The starting design is a 94-residue minibinder that sits against a rhodanese domain protein from Chlorobiaceae. Its helices meet a hydrophobic helix near the target's N-terminus, while its strands lie across a central helix and the C-terminal region. All structures and binding outcomes described here come from computation, not experiment.

Target sequence: MSGKPLRRKLIASVLLLSSLSPAASPLHAAASATMAKEETGELDLSATKALFDTQSAFFVDARSEYAYDISHIKGARSLTMSRFDEQFPEFSQNKSAETLIVVYCIGPRCGNARHVAEKLKKNGYKNVKVFSGGLLEWFHAGFPMEG

Starting binder sequence: MAKTLKIGDVNIITDEENKEKFKEALNDPEAKKEFDEIVELLKSGEYEKLKEKVKSEFKDYGEDAFVMIYILNGKKTLEVIPDNYDETVFKIEV

Predicted complex (target, then binder):
């Protein structure tokens, strides 16, 4: 009979006392993602990398500030739904309505990139794209990160 | 806001709540042994074994995780993102 104490495992000890409820809405992801993708102007990895390589876009990390601190696409700035109003004044300095902005999150199931992109559009930015593959796809490709 | 817990030459980067949980967990000899095994696999470059070890612990509870292993700022880095989270639960640097 296995009687292993659950609390003695390192990862279990850290996770068992946490809320594990996801913030993302994974249900209906296929249908919702397809519609949102068509409406928000989504970029695949190769197009995103091309913009990165030519320094043709400002990259925005829509994950939490904590996640941004851990690691992010090199040169990206943090701009979150929860702190948008506090972050936006500094973000918007020296940018125009035509500035190309690429917003990303952790991956395709994360809706925060599309939400931040929509809020940027409502604040007058006309050229906002979403990199739906997010940080995980960027990492898997071995592309530049910092943190 | 990311917080750092330093254990010898190893940095654990996580949030404030999990920092306290790590500190408490590492007082348990079995958890400390697991931590040391993770650190040794990371230092030795045995990345597939490391990934399997971390994922197997999640699977013991019916879960899975993304495990990212990379070099950042000259340090071997392990980053763990549970499947049901949108965020890293911790990062370890050596």
């Amino acid at each position: 009979m296995s009687g292993k104490p659950l609390r003695r495992k390192l990862i279990a000890s850290v996770l068992l006392l946490s809320s594990l409820s996801p913030a993302a809405s994974p249900l209906h992801a296929a249908a919702s993602a397809t519609m949102a993708k068509e409406e928000t102007g989504e970029l695949d990895l190769s197009a995103t990398k091309a913009l990165f390589d030519t320094q043709s876009a400002f990259f925005v990390d829509a994950r939490s500030e904590y996640a941004y601190d851990i690691s992010h696409i090199k040169g990206a700035r943090s701009l979150t739904m929860s702190r948008f109003d506090e972050q936006f004044p500094e973000f918007s300095q020296n940018k125009s309505a035509e500035t190309l902005i690429v917003v990303y999150c952790i991956g395709p199931r994360c809706g925060n990139a599309r939400h931040v992109a929509e809020k940027l559009k409502k604040n007058g930015y006309k050229n906002v794209k979403v990199f739906s593959g997010g940080l995980l796809e960027w990492f898997h490709a071995g592309f530049p990160m910092e943190g | 806001m990311a917080k750092t817990l330093k254990i010898g030459d190893v940095n654990i980067i996580t949030d404030e709540e999990n920092k306290e949980k790590f500190k408490e967990a590492l007082n348990d000899p079995e958890a400390k042994k697991e931590f040391d095994e993770i650190v040794e696999l990371l230092k030795s470059g045995e990345y597939e074994k490391l990934k399997e070890k971390v994922k197997s612990e999640f699977k013991d509870y019916g879960e899975d995780a993304f495990v990212m292993i990379y070099i950042l700022n000259g340090k071997k880095t392990l980053e763990v993102i549970p499947d049901n989270y949108d965020e890293t639960v911790f990062k370890i640097e050596v």

Each variant places one binder mutation on the running best, which is initially the starting design.

## F22W

Binder Phe22, in helix 1, rests against target Leu10 and Val14. With tryptophan, predicted binding is weaker. The larger ring keeps these partners, but binder Thr88 loses its backbone hydrogen bond to target Tyr66, suggesting that the bulk disturbs the fit elsewhere.

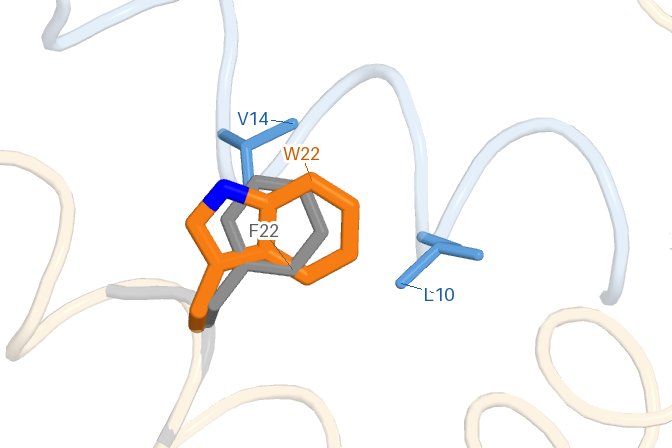
F22W beside target Leu10 and Val14, with the old side chain gray, the new one orange and target residues blue. Only one of the repeated predictions is pictured each time, with dashes for its possible hydrogen bonds; only those that persist from model to model count as bonds in the text.

## V89T

Binder Val89, in strand 5, contacts target Leu15. Threonine is predicted to bind far worse. It makes a backbone hydrogen bond to target Tyr66 but leaves Leu15. Since the shapes are similar, the hydroxyl probably suits these nonpolar surroundings poorly.

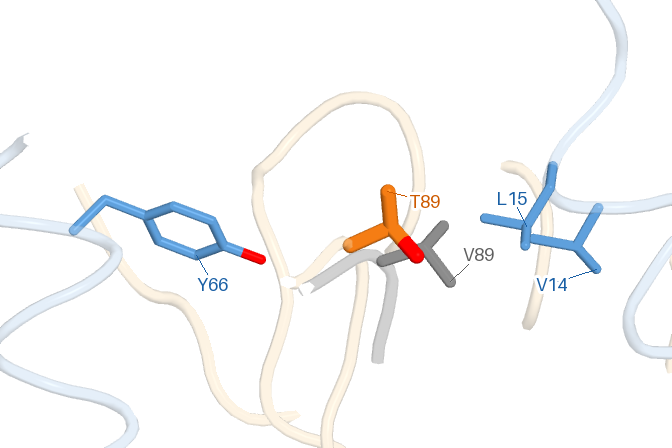
V89T with target Val14, Leu15 and Tyr66.

## E87R

Binder Glu87, also in strand 5, hydrogen-bonds to target Ser64. Arginine is predicted to be very damaging. It only grazes target Leu20 and Tyr66, and the lost hydrogen bond is a likely cost.

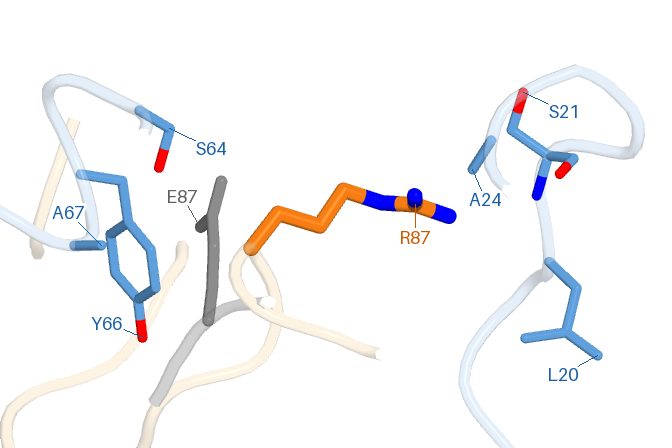
E87R with target Leu20, Ser64 and Tyr66.

## E57R

In helix 3, binder Glu57 lies against target Lys9 and Ile11. The arginine variant is predicted to bind worse. The binder shifts, Arg57 merely brushes target Leu17, and binder Phe22 and Glu34 lose their hold on the N-terminal helix. Repulsion from target Lys9 may be responsible.

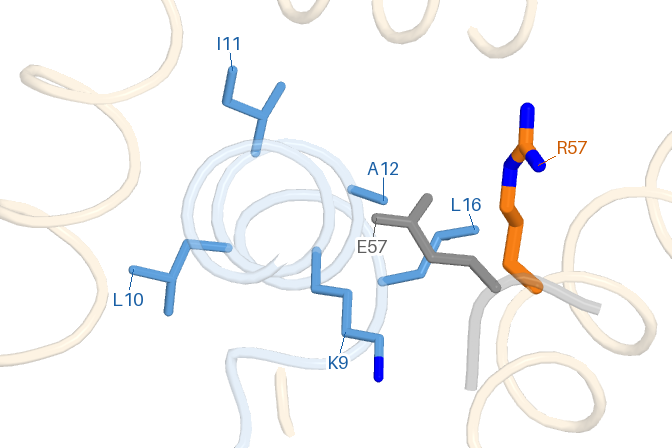
E57R with target Lys9, Leu10 and Ile11.

## E79W

Binder Glu79, in strand 4, touches target Ile70 and hydrogen-bonds to Ser71. Predicted binding is much weaker with tryptophan. The complex cannot be placed reliably, so its contacts are unknown, but a bulky ring is plausibly a poor substitute for the hydrogen-bonding carboxylate.

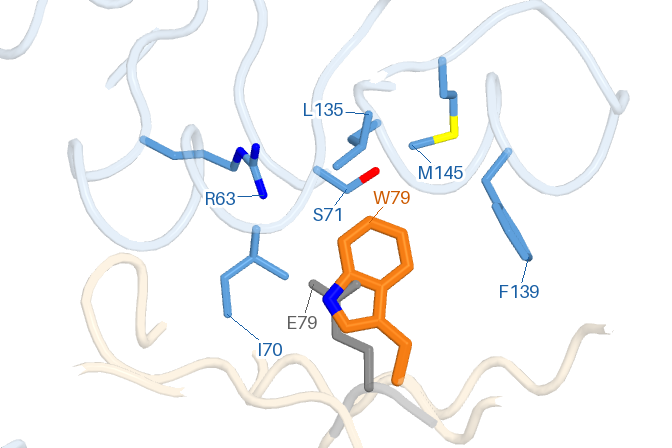
E79W with target Ile70, Ser71 and Phe139.

## E87K

This mutation puts lysine in place of binder Glu87, the partner of target Ser64. It is predicted to be damaging. Lys87 leans on target Tyr66, which may explain why it costs less than arginine, but the Ser64 bond is again missing.

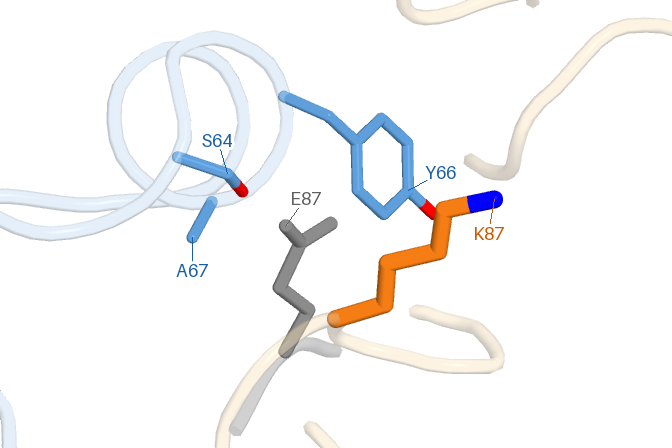
E87K with target Ser64, Tyr66 and Ala67.

## N73Q

Binder Asn73 sits in a loop, just reaching target Gly147. Glutamine is predicted to bind worse. Its contact with Gly147 is equally marginal, so the contacts leave the result unexplained.

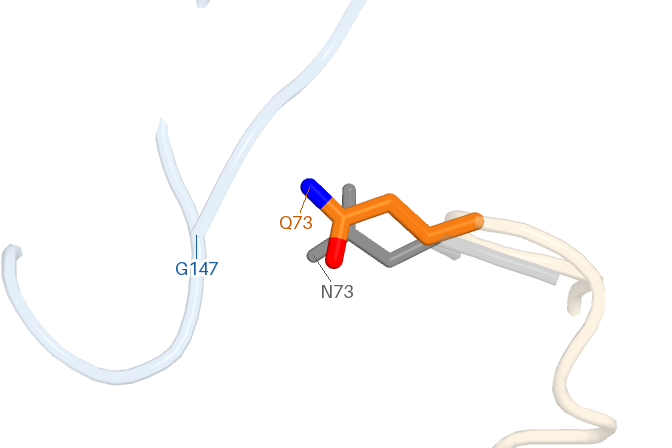
N73Q with target Gly147.

## P82S

Binder Pro82, in strand 4, makes only glancing contact with target Leu15. With serine, predicted binding is stronger, and this variant becomes the running best. Ser82 has no persistent target partner, yet binder Leu26, Glu63 and Ile81 now meet target Leu10, Leu15 and Ile106, respectively. Proline restricts the backbone and lacks an amide hydrogen, so replacing it may let the strand, and the binder around it, settle better.

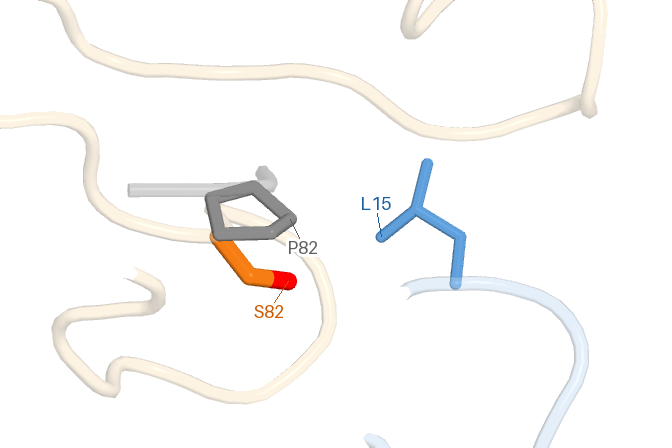
P82S with target Leu15.

## V89T on the P82S design

In this background, binder Val89 contacts target Val14 and already makes a backbone hydrogen bond to Tyr66. Threonine again makes predicted binding far weaker. The bond survives, but the Val14 contact goes, and binder Leu26 leaves target Leu10. In both backgrounds, lost nonpolar packing is the likely cause.

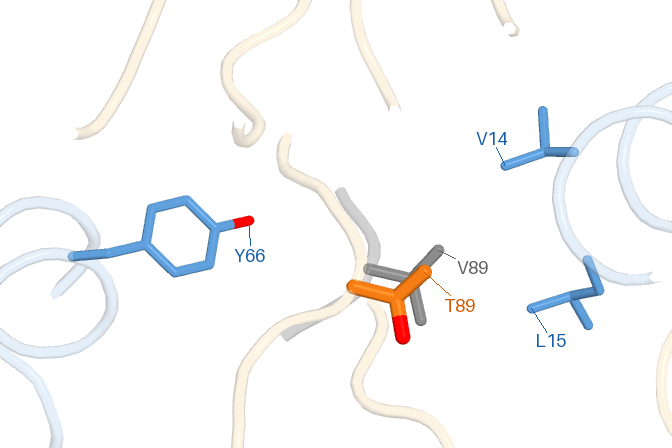
V89T with target Val14, Leu15 and Tyr66.

## M68H

Binder Met68, in strand 3, nestles against target Leu136 and Phe139. Histidine is predicted to be severely damaging, and no dependable binding arrangement emerges. A rigid, polar ring probably cannot adapt to this hydrophobic patch as flexible methionine does.

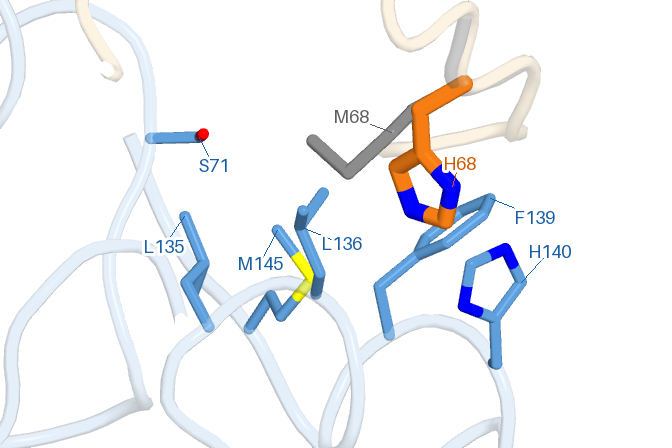
M68H laid onto the earlier design's pose, with target Leu136 and Phe139.

## F66E

Nearby in strand 3, binder Phe66 touches target Leu136. Glutamate is predicted to be tolerated, with binding about unchanged, and is not carried forward. It still reaches Leu136, suggesting that this contact does not require an aromatic ring.

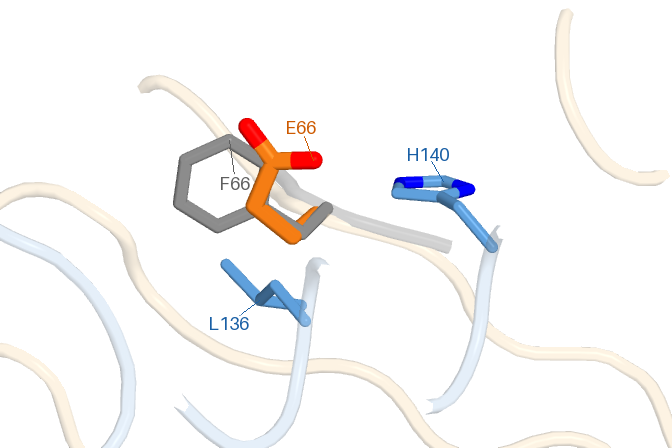
F66E with target Leu136 and His140.

## I38Y

Binder Ile38, in helix 2, skims target Ile11. Tyrosine leaves predicted binding much the same, and the running best stands. The ring lies against target Leu10 and Ile11, but binder Ile81 loses target Ile106, so gain and loss may cancel.

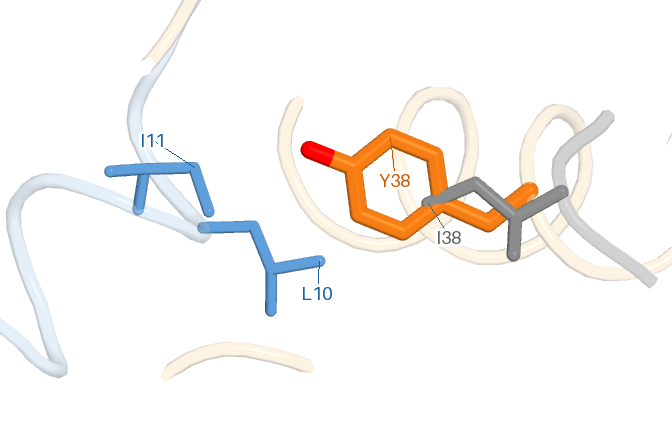
I38Y with target Leu10 and Ile11.

## E87F

In the running best, binder Glu87 both hydrogen-bonds to target Ser64 and rests on Tyr66. The phenylalanine variant is predicted to bind worse. Its ring scarcely reaches Tyr66, and binder Glu63 and Tyr85 lose target Leu15 and Ser21, respectively. The inability to bond to Ser64 probably contributes.

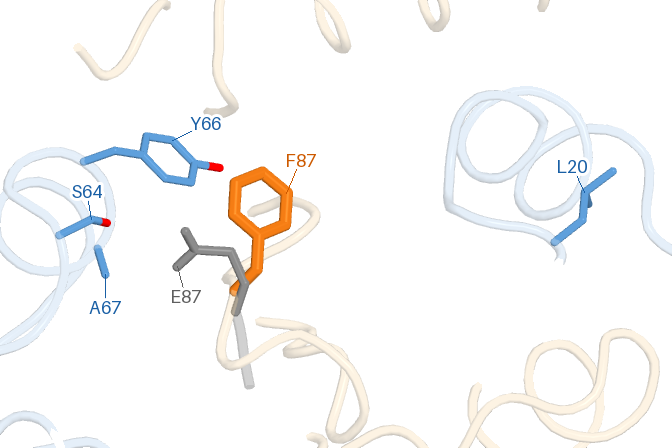
E87F with target Leu20, Ser64 and Tyr66.

## E87Q

Glutamine keeps the shape of binder Glu87 beside target Ser64 and Tyr66 while removing its charge. Predicted binding is weaker. Gln87 stays on Tyr66 but loses the Ser64 bond, and binder Glu63 and Tyr85 also shed contacts. That even this close analogue falls short suggests a preference for the carboxylate itself.

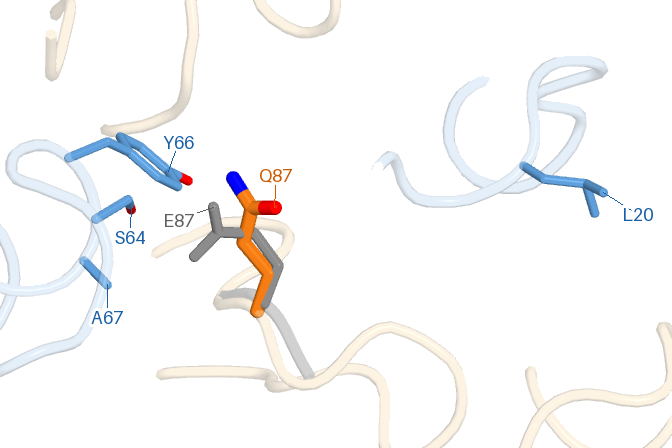
E87Q with target Leu20, Ser64 and Tyr66.

## L72T

Binder Leu72, in strand 3, lies against the target's terminal Glu146 and Gly147. Threonine is predicted to bind much worse. It keeps no lasting target contact, while binder Glu63 and Met68 lose target Leu15 and Leu136, respectively. The side chain is probably too short to span the gap.

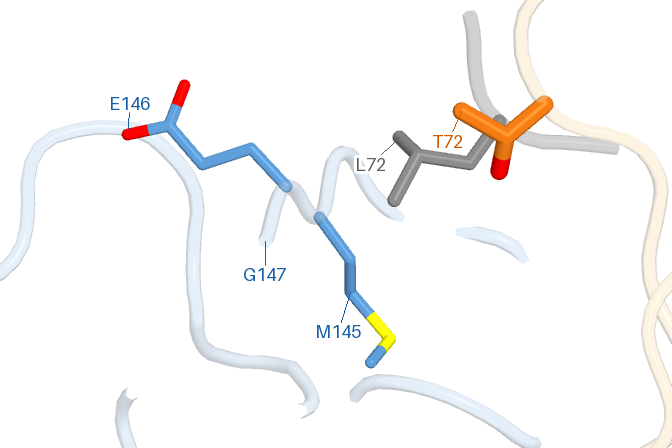
L72T with target Met145, Glu146 and Gly147.

## E79L

Leucine replaces binder Glu79, which contacts target Ile70 and hydrogen-bonds to Ser71. The mutation is predicted to be highly damaging. Leu79 hardly engages either residue, and contacts elsewhere rearrange, with both gains and losses. Together with the tryptophan result, this suggests that hydrophobic bulk cannot replace the polar link to Ser71.

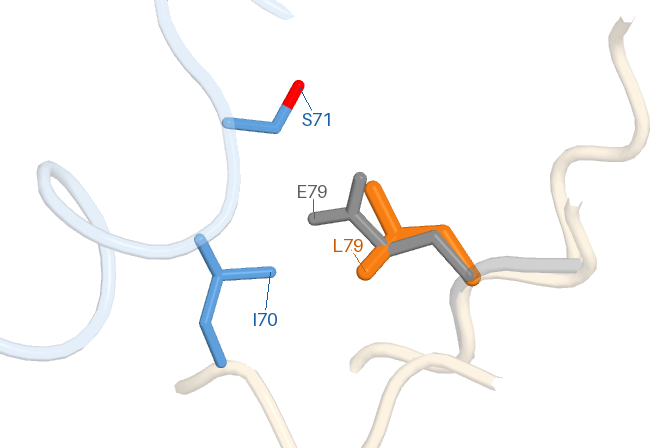
E79L with target Ile70 and Ser71.

## Y70F

Binder Tyr70, in strand 3, sits against target Phe139. Phenylalanine is predicted to bind better and joins P82S in the running best. The ring keeps Phe139 and adds target Met145, and binder Asn73 gains a hydrogen bond to the backbone of target Gly147. Binder Met68 and Leu72 give up target Leu136 and Gly147, respectively. Removing the hydroxyl likely improves the match to this nonpolar patch.

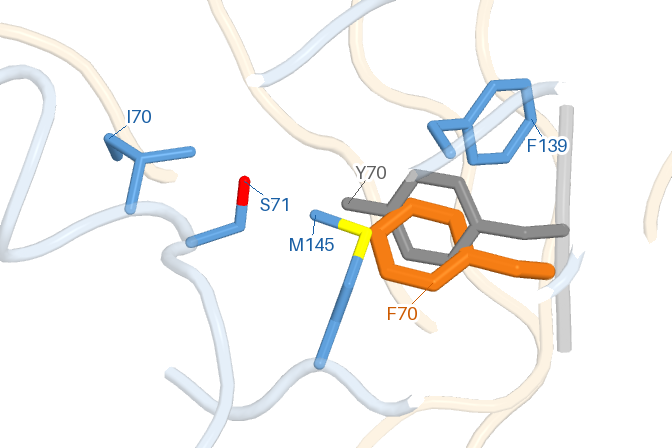
Y70F with target Ile70, Ser71, Phe139 and Met145.

## T88V

Binder Thr88, in strand 5, touches target Tyr66 and Ile70 and makes a backbone hydrogen bond to Tyr66. Valine is predicted to be advantageous and is carried forward. It retains these interactions and adds target Ala67, while binder Tyr61 reaches target Leu16. Exchanging a hydroxyl for a methyl group probably suits this hydrophobic surface, mirroring the cost of the opposite exchange at position 89.

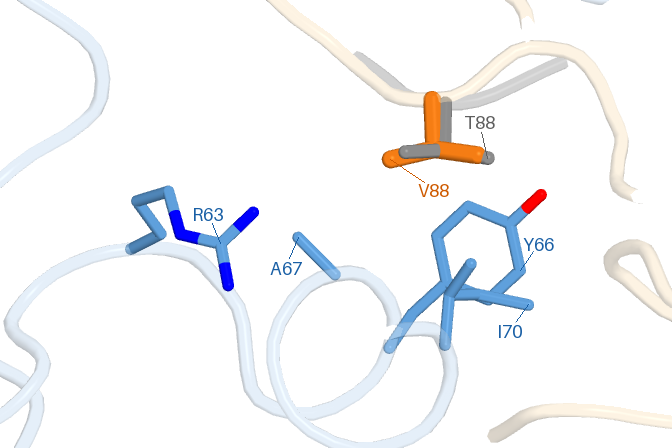
T88V with target Tyr66, Ala67 and Ile70.

## The resulting design and the target's preferences

The best design overall combines P82S, Y70F and T88V. Its predicted binding is far stronger than that of the starting design, and its interface is modelled with confidence.

Final binder sequence: MAKTLKIGDVNIITDEENKEKFKEALNDPEAKKEFDEIVELLKSGEYEKLKEKVKSEFKDYGEDAFVMIFILNGKKTLEVISDNYDEVVFKIEV

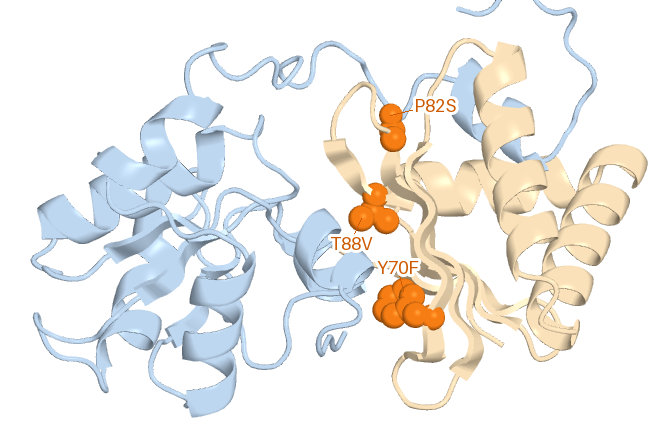
The whole final complex, with the target pale blue, the binder pale orange and side chains that differ from the start as orange spheres.

The predictions favor nonpolar side chains against the target's hydrophobic surfaces. Binder Met68 and Phe70 cover the patch around target Phe139 and Met145, with Leu72 long enough to reach the C-terminus. Valine is preferred to threonine at binder positions 88 and 89, where the backbone bonds to target Tyr66. Binder Phe22, Phe35 and Phe58 cover the N-terminal helix, although only Phe22 is tested here.

They also favor specific polar partners: glutamate at binder positions 79 and 87 for target Ser71 and Ser64, and at 57 for a salt bridge to target Lys9. At binder position 82, serine is preferred to proline, apparently through an indirect effect on the fit.

The changes to avoid, by these predictions, are replacing those glutamates, putting polar residues at binder positions 68, 72 or 89, and enlarging Phe22 or Asn73. Positions 38 and 66 appear more permissive, each on the evidence of a single mutation.